Student: The target is the head decoration protein from Alphaproteobacteria.

Its sequence is: MALKSLSYKTDADVVKNEGRGRISRDEGILASGSGILRPGRVLGRIAASSKLVPLAPAASDGSQTAAAVLLENVDATSADQRVVILARHAEVVLQALEWPAGINATQQAAALAALEAKGVVARMGV

The starting binder is: SEIKRRFLNKIKEVLDYIRERYGEDSSLFKNVARLLGQELGMEDPKELRESIAIMDTILRELREAQ

A model of the two together, with the target as the first chain:
Amino acid sequence: MALKSLSYKTDADVVKNEGRGRISRDEGILASGSGILRPGRVLGRIAASSKLVPLAPAASDGSQTAAAVLLENVDATSADQRVVILARHAEVVLQALEWPAGINATQQAAALAALEAKGVVARMGV
Amino acid sequence: SEIKRRFLNKIKEVLDYIRERYGEDSSLFKNVARLLGQELGMEDPKELRESIAIMDTILRELREAQ
């Protein structure tokens, strides 16, 4: 029997280190239409609404810039969802990050630089 | 080509900046060097121009974090 917990991803799979008292975390609104997402999804923020969406490298509304990393499993297909995000001063497992379809290496580099600017460092899972 | 030369120069500019500010042993330098290194064979002029613009954004973002 396949065990659901063995395939289930958590924030522990993503976060290597973070500030004491979870100061690295925020709550945000993940916008309706974002679909089903797992911990590690790189998120952008739409400037006009301040809502979070999956990183959209080709956009020009703010969502093209990495703003946070999602820390929970969520279904935002049909409704906005309040979610916990990693927003600052933490270390994540590089291989646990989840990217939008079609992202290229230059766009990933830009996202990692944007996260580094917030003090979120991605390291290989050692 | 001229656009290919500008692309390669921009990669060097980004990596030099990150190495100087963060160190070549930093995770950021290693990650960015590996990722931009994957693009050294890029030839399409439209893709080259887009990548240069993205790399300018990388520099701006990191400078603002000072």

Tutor: Every structure and binding effect we discuss is inferred by computation, not observed in an experiment.

Student: The first step is L62M. True or false: this variant binds less tightly than the starting design.

Tutor: True, it is predicted to bind less tightly. Leu62, on the binder's third helix, rests against target Ala113, whereas methionine finds no stable partner. Binder Leu28 gains target Leu112, but binder Ile58 and Ala65 lose target Ala109 and Ala117, respectively. Leucine's branched shape may help seat this helix, and it stays.

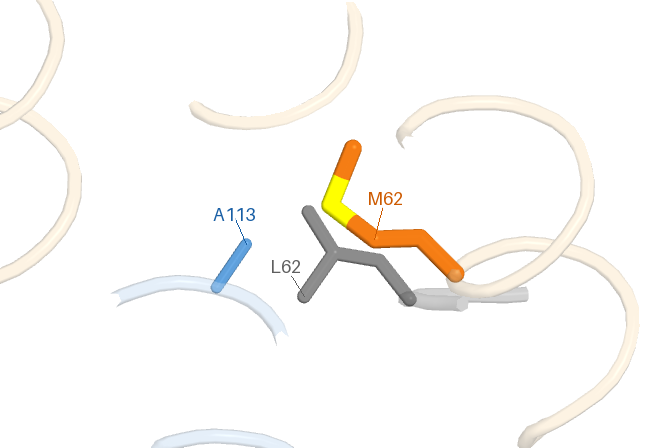
L62M beside target Ala113, with the old side chain gray, the new one orange and the target blue. Throughout, dashed lines are the polar contacts of just the one model drawn; the discussion ignores those that don't recur across predictions.

Student: Do E39M and E61W together favour binding or disfavour it?

Tutor: They strongly disfavour it in the predictions. Glu39, on the binder's second helix, hydrogen-bonds to the backbone of target Ala105; methionine touches target Asn104 and Ala105 without that bond. Binder Glu61 only grazes the target, while tryptophan lies against its Thr65, Ala110 and Ala114. Either the lost bond or the added bulk could be responsible, and both edits are dropped.

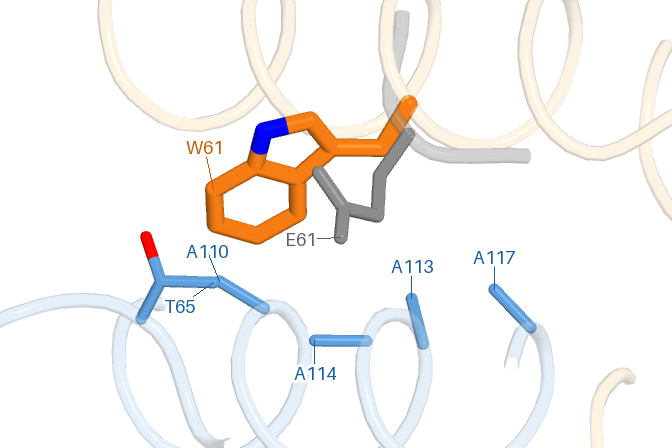
E61W with target Thr65, Ala110, Ala113, Ala114 and Ala117.

Student: Could you help me understand how N31W affects recognition of the target?

Tutor: Predicted recognition suffers badly. Binder Asn31 sits against target Leu112 and hydrogen-bonds to the backbone of target Ala122. With tryptophan, the binder cannot be placed reliably. The site probably needs a small polar side chain, so Asn31 stays.

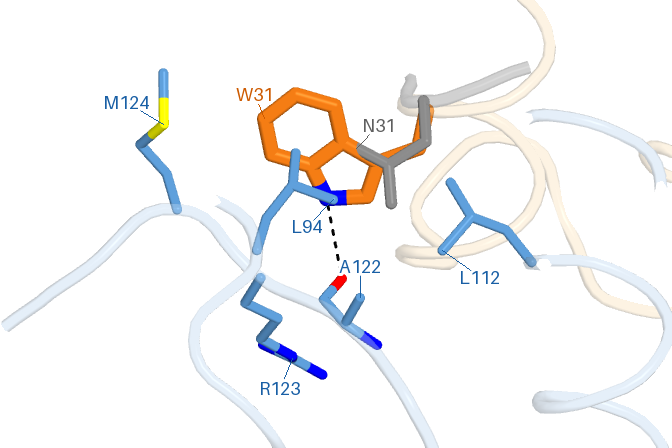
N31W with target Leu94, Leu112, Ala122, Arg123 and Met124.

Student: Does the E39H variant retain less affinity than the best design so far?

Tutor: Yes, it is expected to retain less. Histidine contacts target Asn104 and Ala105 and hydrogen-bonds to target Thr106, but gives up glutamate's backbone bond. Target Ala105 begins a helix, where exposed backbone amides generally welcome a negative charge, which may explain the preference for glutamate.

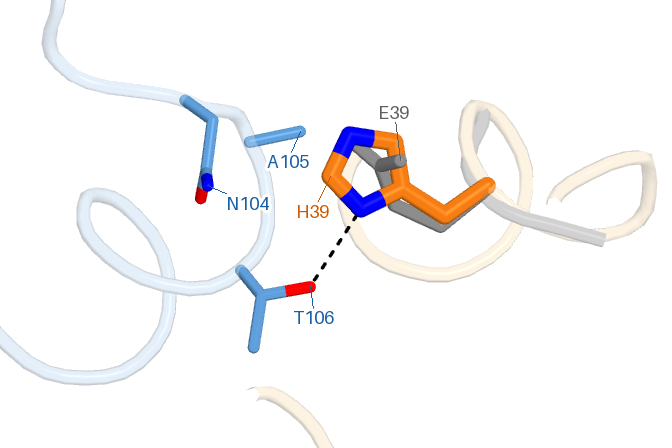
E39H with target Asn104, Ala105 and Thr106.

Student: Is N31F with I58Q an upgrade or a downgrade for binding?

Tutor: A large predicted downgrade, with no trustworthy pose. Phenylalanine cannot make binder Asn31's hydrogen bond, and glutamine puts a polar group where binder Ile58 covers target Ala109, Ala110 and Ala113. Either could hurt. The starting design remains the best so far.

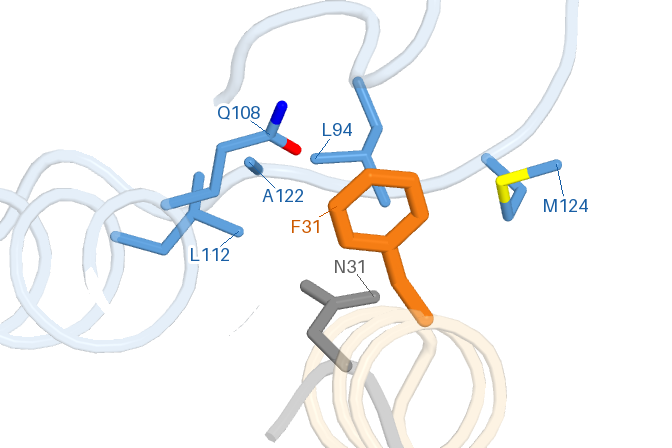
N31F with target Leu94, Gln108, Leu112, Ala122 and Met124.

Student: Is the binder improved by M42L and L48M?

Tutor: It appears so: predicted binding improves. Binder position 42 lies in a loop and 48 in the third helix, and neither holds a steady contact with the target before or after. Elsewhere, binder Ser51 gains a hydrogen bond to target Thr106. The pair may adjust the binder's own packing, though their separate effects are unknown. Both carry forward into the best design so far.

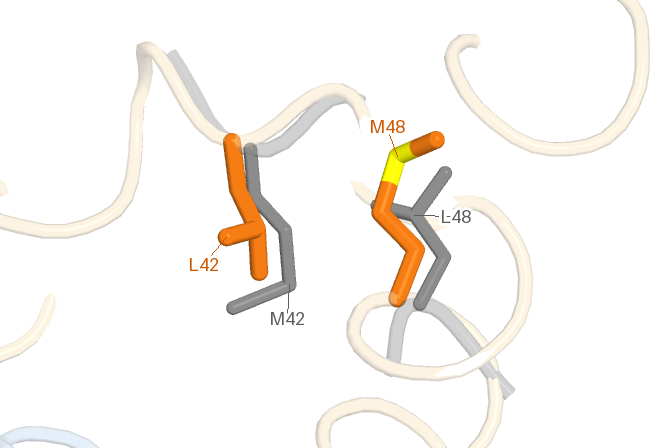
M42L and L48M, with no target residue near enough to be drawn.

Student: True or false: adding L28P makes this design bind less tightly.

Tutor: True, far less tightly by prediction, so it is discarded. Leu28, in the binder's second helix, leans on target Glu116. The variant has no dependable pose. Proline lacks the backbone amide hydrogen and leucine's reach, so it may disturb the helix as well as the contact.

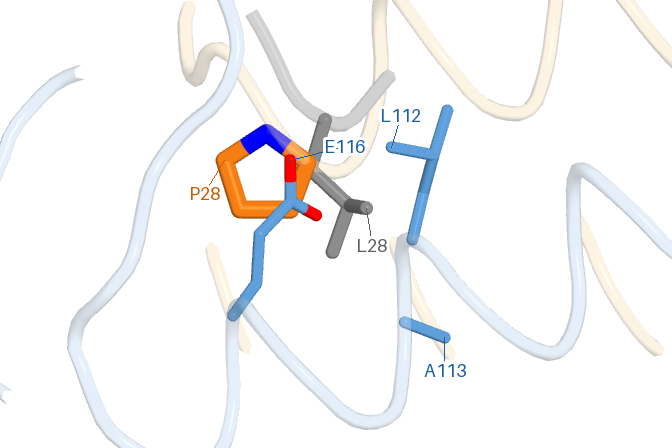
L28P with target Leu112, Ala113 and Glu116.

Student: Do E39D and A65F favour binding or disfavour it?

Tutor: They disfavour it, as modelled. Binder Glu39, which now simply rests on target Ala105, becomes an aspartate that hydrogen-bonds to target Thr106 instead. Binder position 65 touches target Ala117 as either alanine or phenylalanine. Glutamate's length may matter as well as its charge, but the phenylalanine could equally be the cause. Neither is kept.

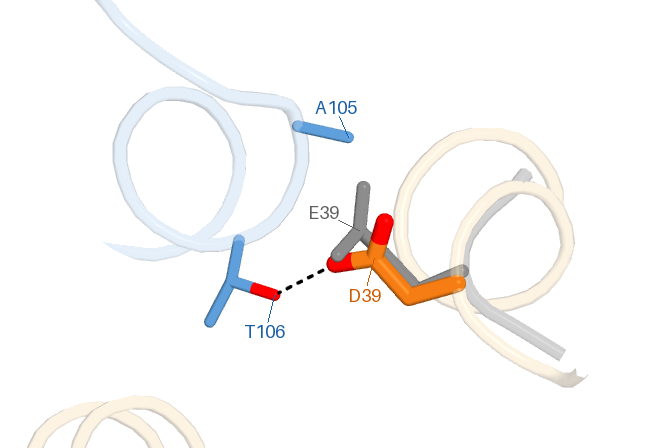
E39D with target Ala105 and Thr106.

Student: I wonder what L28S and I58Y do to recognition.

Tutor: Computed recognition suffers greatly, and the binder's placement becomes uncertain. Serine offers much less surface than binder Leu28 presents to target Glu116, while tyrosine may be too large where binder Ile58 meets target Ala109 and Ala110. The blame cannot be divided, and both are dropped.

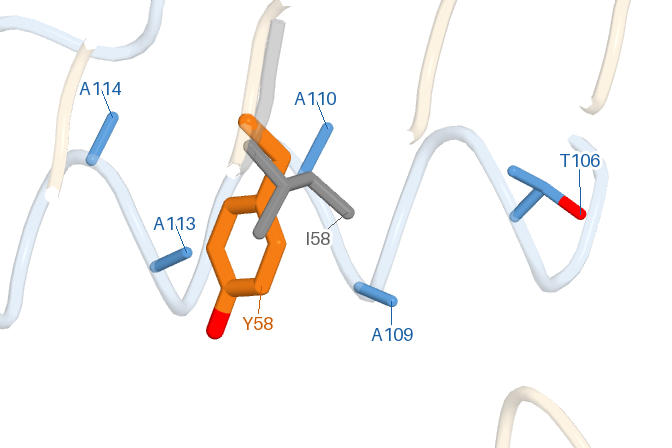
I58Y, with the variant laid onto the earlier pose, near target Thr106, Ala109, Ala110, Ala113 and Ala114.

Student: Does a variant with N31W and A65F retain less affinity than the best design so far?

Tutor: Yes, much less is predicted. No reliable pose shows what becomes of binder Asn31's bond to target Ala122, or binder Ala65's contact with target Ala117. N31W alone is very damaging in the starting design, so it could well account for this result too.

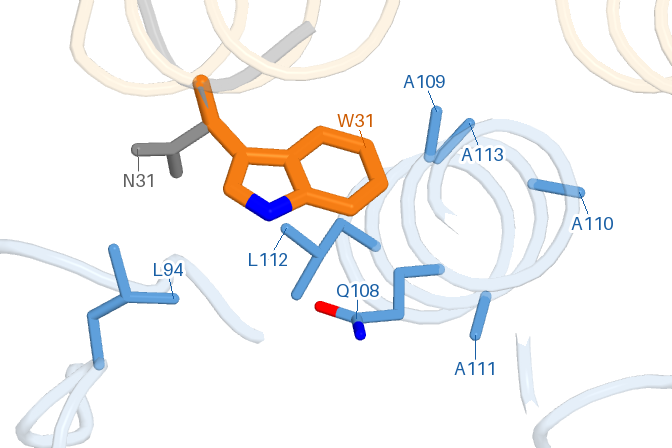
N31W, with the variant laid onto the earlier pose, near target Leu94 and Gln108 through Ala113.

Student: For binding, is E39F an upgrade or a downgrade?

Tutor: A steep downgrade in the predictions. The binder adopts a different pose, with its Phe39 against target Met124, whereas its Glu39 sits on target Ala105. An aromatic ring seems poorly suited to the start of that target helix, so glutamate stays.

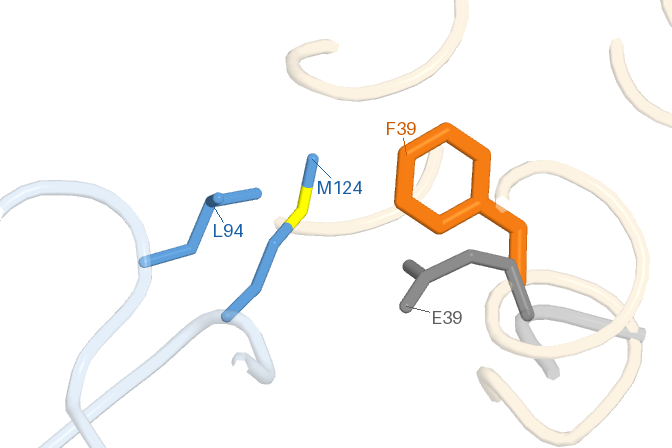
E39F, with the old binder laid onto the new pose, near target Leu94 and Met124.

Student: Is the binder improved by Q38Y and L62Q?

Tutor: It appears not; modelled binding worsens sharply. Binder position 38 touches target Ala105 either way, while binder Gln62 trades leucine's packing on target Ala113 for a hydrogen bond to its backbone. Binder Leu28, Glu39 and Ile54 gain contacts with target Leu112, Thr106 and Gln107, respectively. Yet, as with L62M, binder Ile58 loses target Ala109 and binder Ala65 loses target Ala117. That echo points to position 62, without clearing Q38Y.

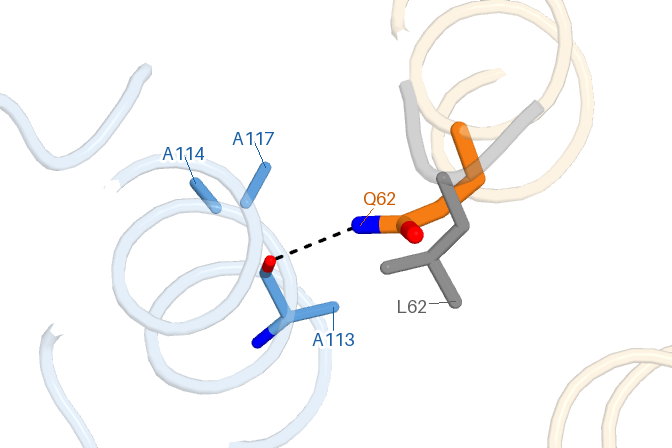
L62Q with target Ala113, Ala114 and Ala117.

Student: True or false: the S27R variant binds less tightly than the best design so far.

Tutor: True, its predicted binding is weaker. Ser27, on the binder's second helix, only brushes the target strand from Val121 to Arg123. Arginine forms a salt bridge with target Glu91, but also lies against target Arg123. Repulsion between those positive charges may outweigh the bridge, and serine stays.

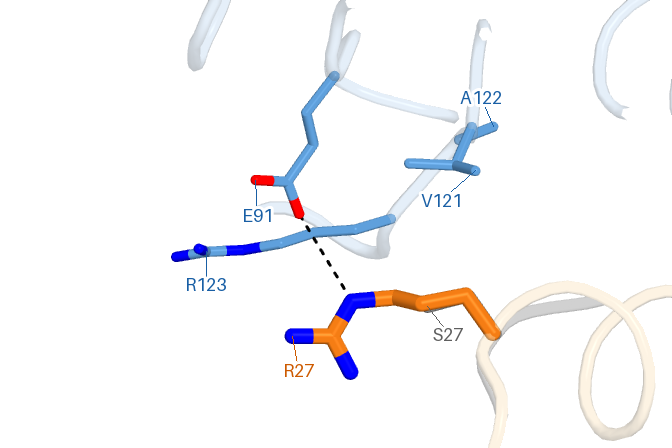
S27R with target Glu91, Val121, Ala122 and Arg123.

Student: Does L62T favour binding or disfavour it?

Tutor: It is computed to disfavour it. The shorter threonine hardly reaches target Ala113, which leucine covers. Binder Leu28 and Ile54 gain target Leu112 and Gln107, respectively, but apparently do not compensate. Taken with methionine and glutamine, this suggests that leucine's shape and nonpolar surface both matter.

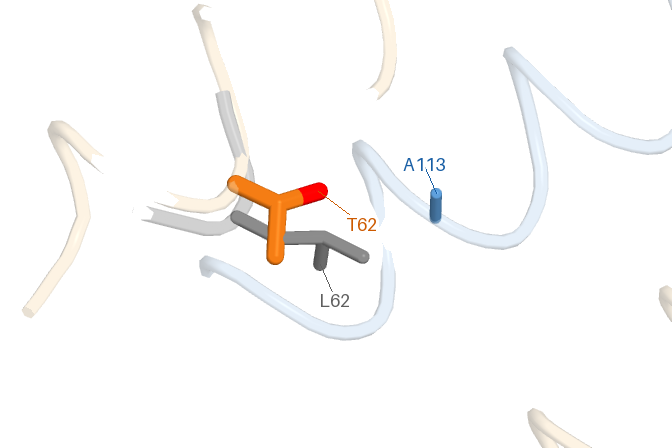
L62T with target Ala113.

Student: Can you help me understand the effect of E61T on recognition?

Tutor: Predicted recognition improves. Glu61, on the binder's third helix, only skims target Thr65, Ala114 and Ala117, while threonine settles against target Ala114. A short, uncharged side chain plausibly suits this alanine-rich surface better than a long, charged one. E61T joins the best design so far.

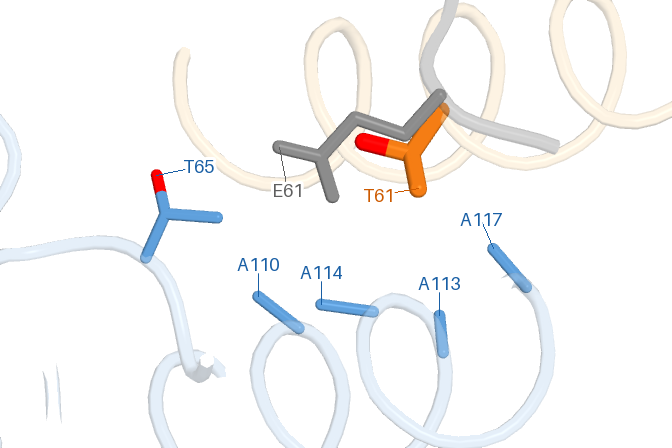
E61T with target Thr65, Ala110, Ala113, Ala114 and Ala117.

Student: With L28Y and L35W added, does that design retain less affinity?

Tutor: Yes, far less is expected, and no convincing pose emerges. Binder Leu28 meets target Glu116, and binder Leu35 nestles among target Ala105, Gln108 and Ala109. Large rings may crowd this close fit, though neither edit is tested alone.

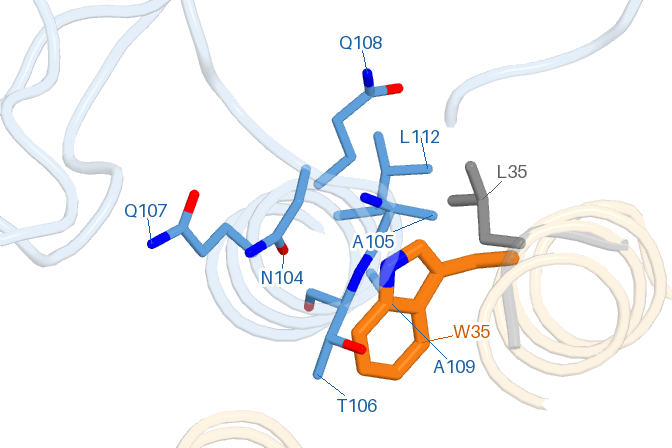
L35W, with the variant laid onto the earlier pose, near target Asn104 through Ala109 and Leu112.

Student: Which design is best overall?

Tutor: The one carrying M42L, L48M and E61T. It is predicted to bind far better than the start, with a confidently modelled interface.

Its sequence is: SEIKRRFLNKIKEVLDYIRERYGEDSSLFKNVARLLGQELGLEDPKEMRESIAIMDTILRTLREAQ

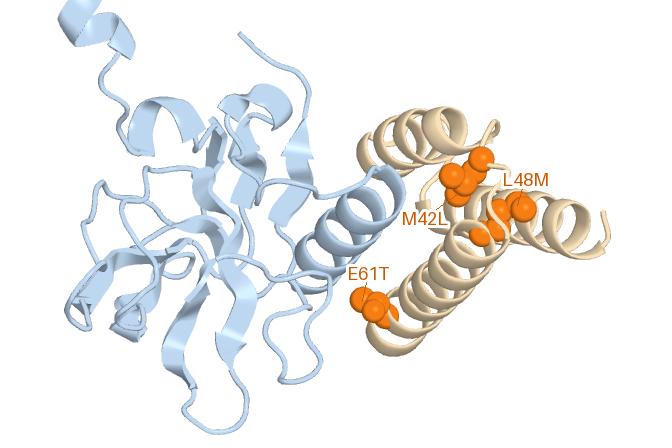
The whole final complex, with the target pale blue, the binder pale orange and side chains that differ from the start as orange spheres.

Student: So what does this target want from a binder?

Tutor: The predictions favour a close fit along the target's alanine-rich helix, from Ala105 to Ala117. Aliphatic binder residues carry much of it: Leu28, Val32, Leu35 and Leu36 on the second helix, and Ile54, Ile58, Leu62 and Ala65 on the third. Binder Tyr22 and Gln38 add contacts near opposite ends. Leucine is preferred at binder position 62, compact threonine at 61, and the Leu42 and Met48 pair away from direct contact.

Among the binder's polar residues, they favour Asn31 bonding to the backbone of target Ala122, and Glu39 beside target Ala105. In the final model, binder Ser27 and Ser51 also hydrogen-bond to target Arg123 and Thr106, respectively.

They argue against aromatic rings at binder positions 31 and 39, proline at 28 and arginine at 27. Large rings at 28, 35 and 58 also look risky, though that evidence comes only from paired edits. A new hydrogen bond or salt bridge does not by itself mean better predicted binding, so weigh it against the contacts it replaces and the charges nearby.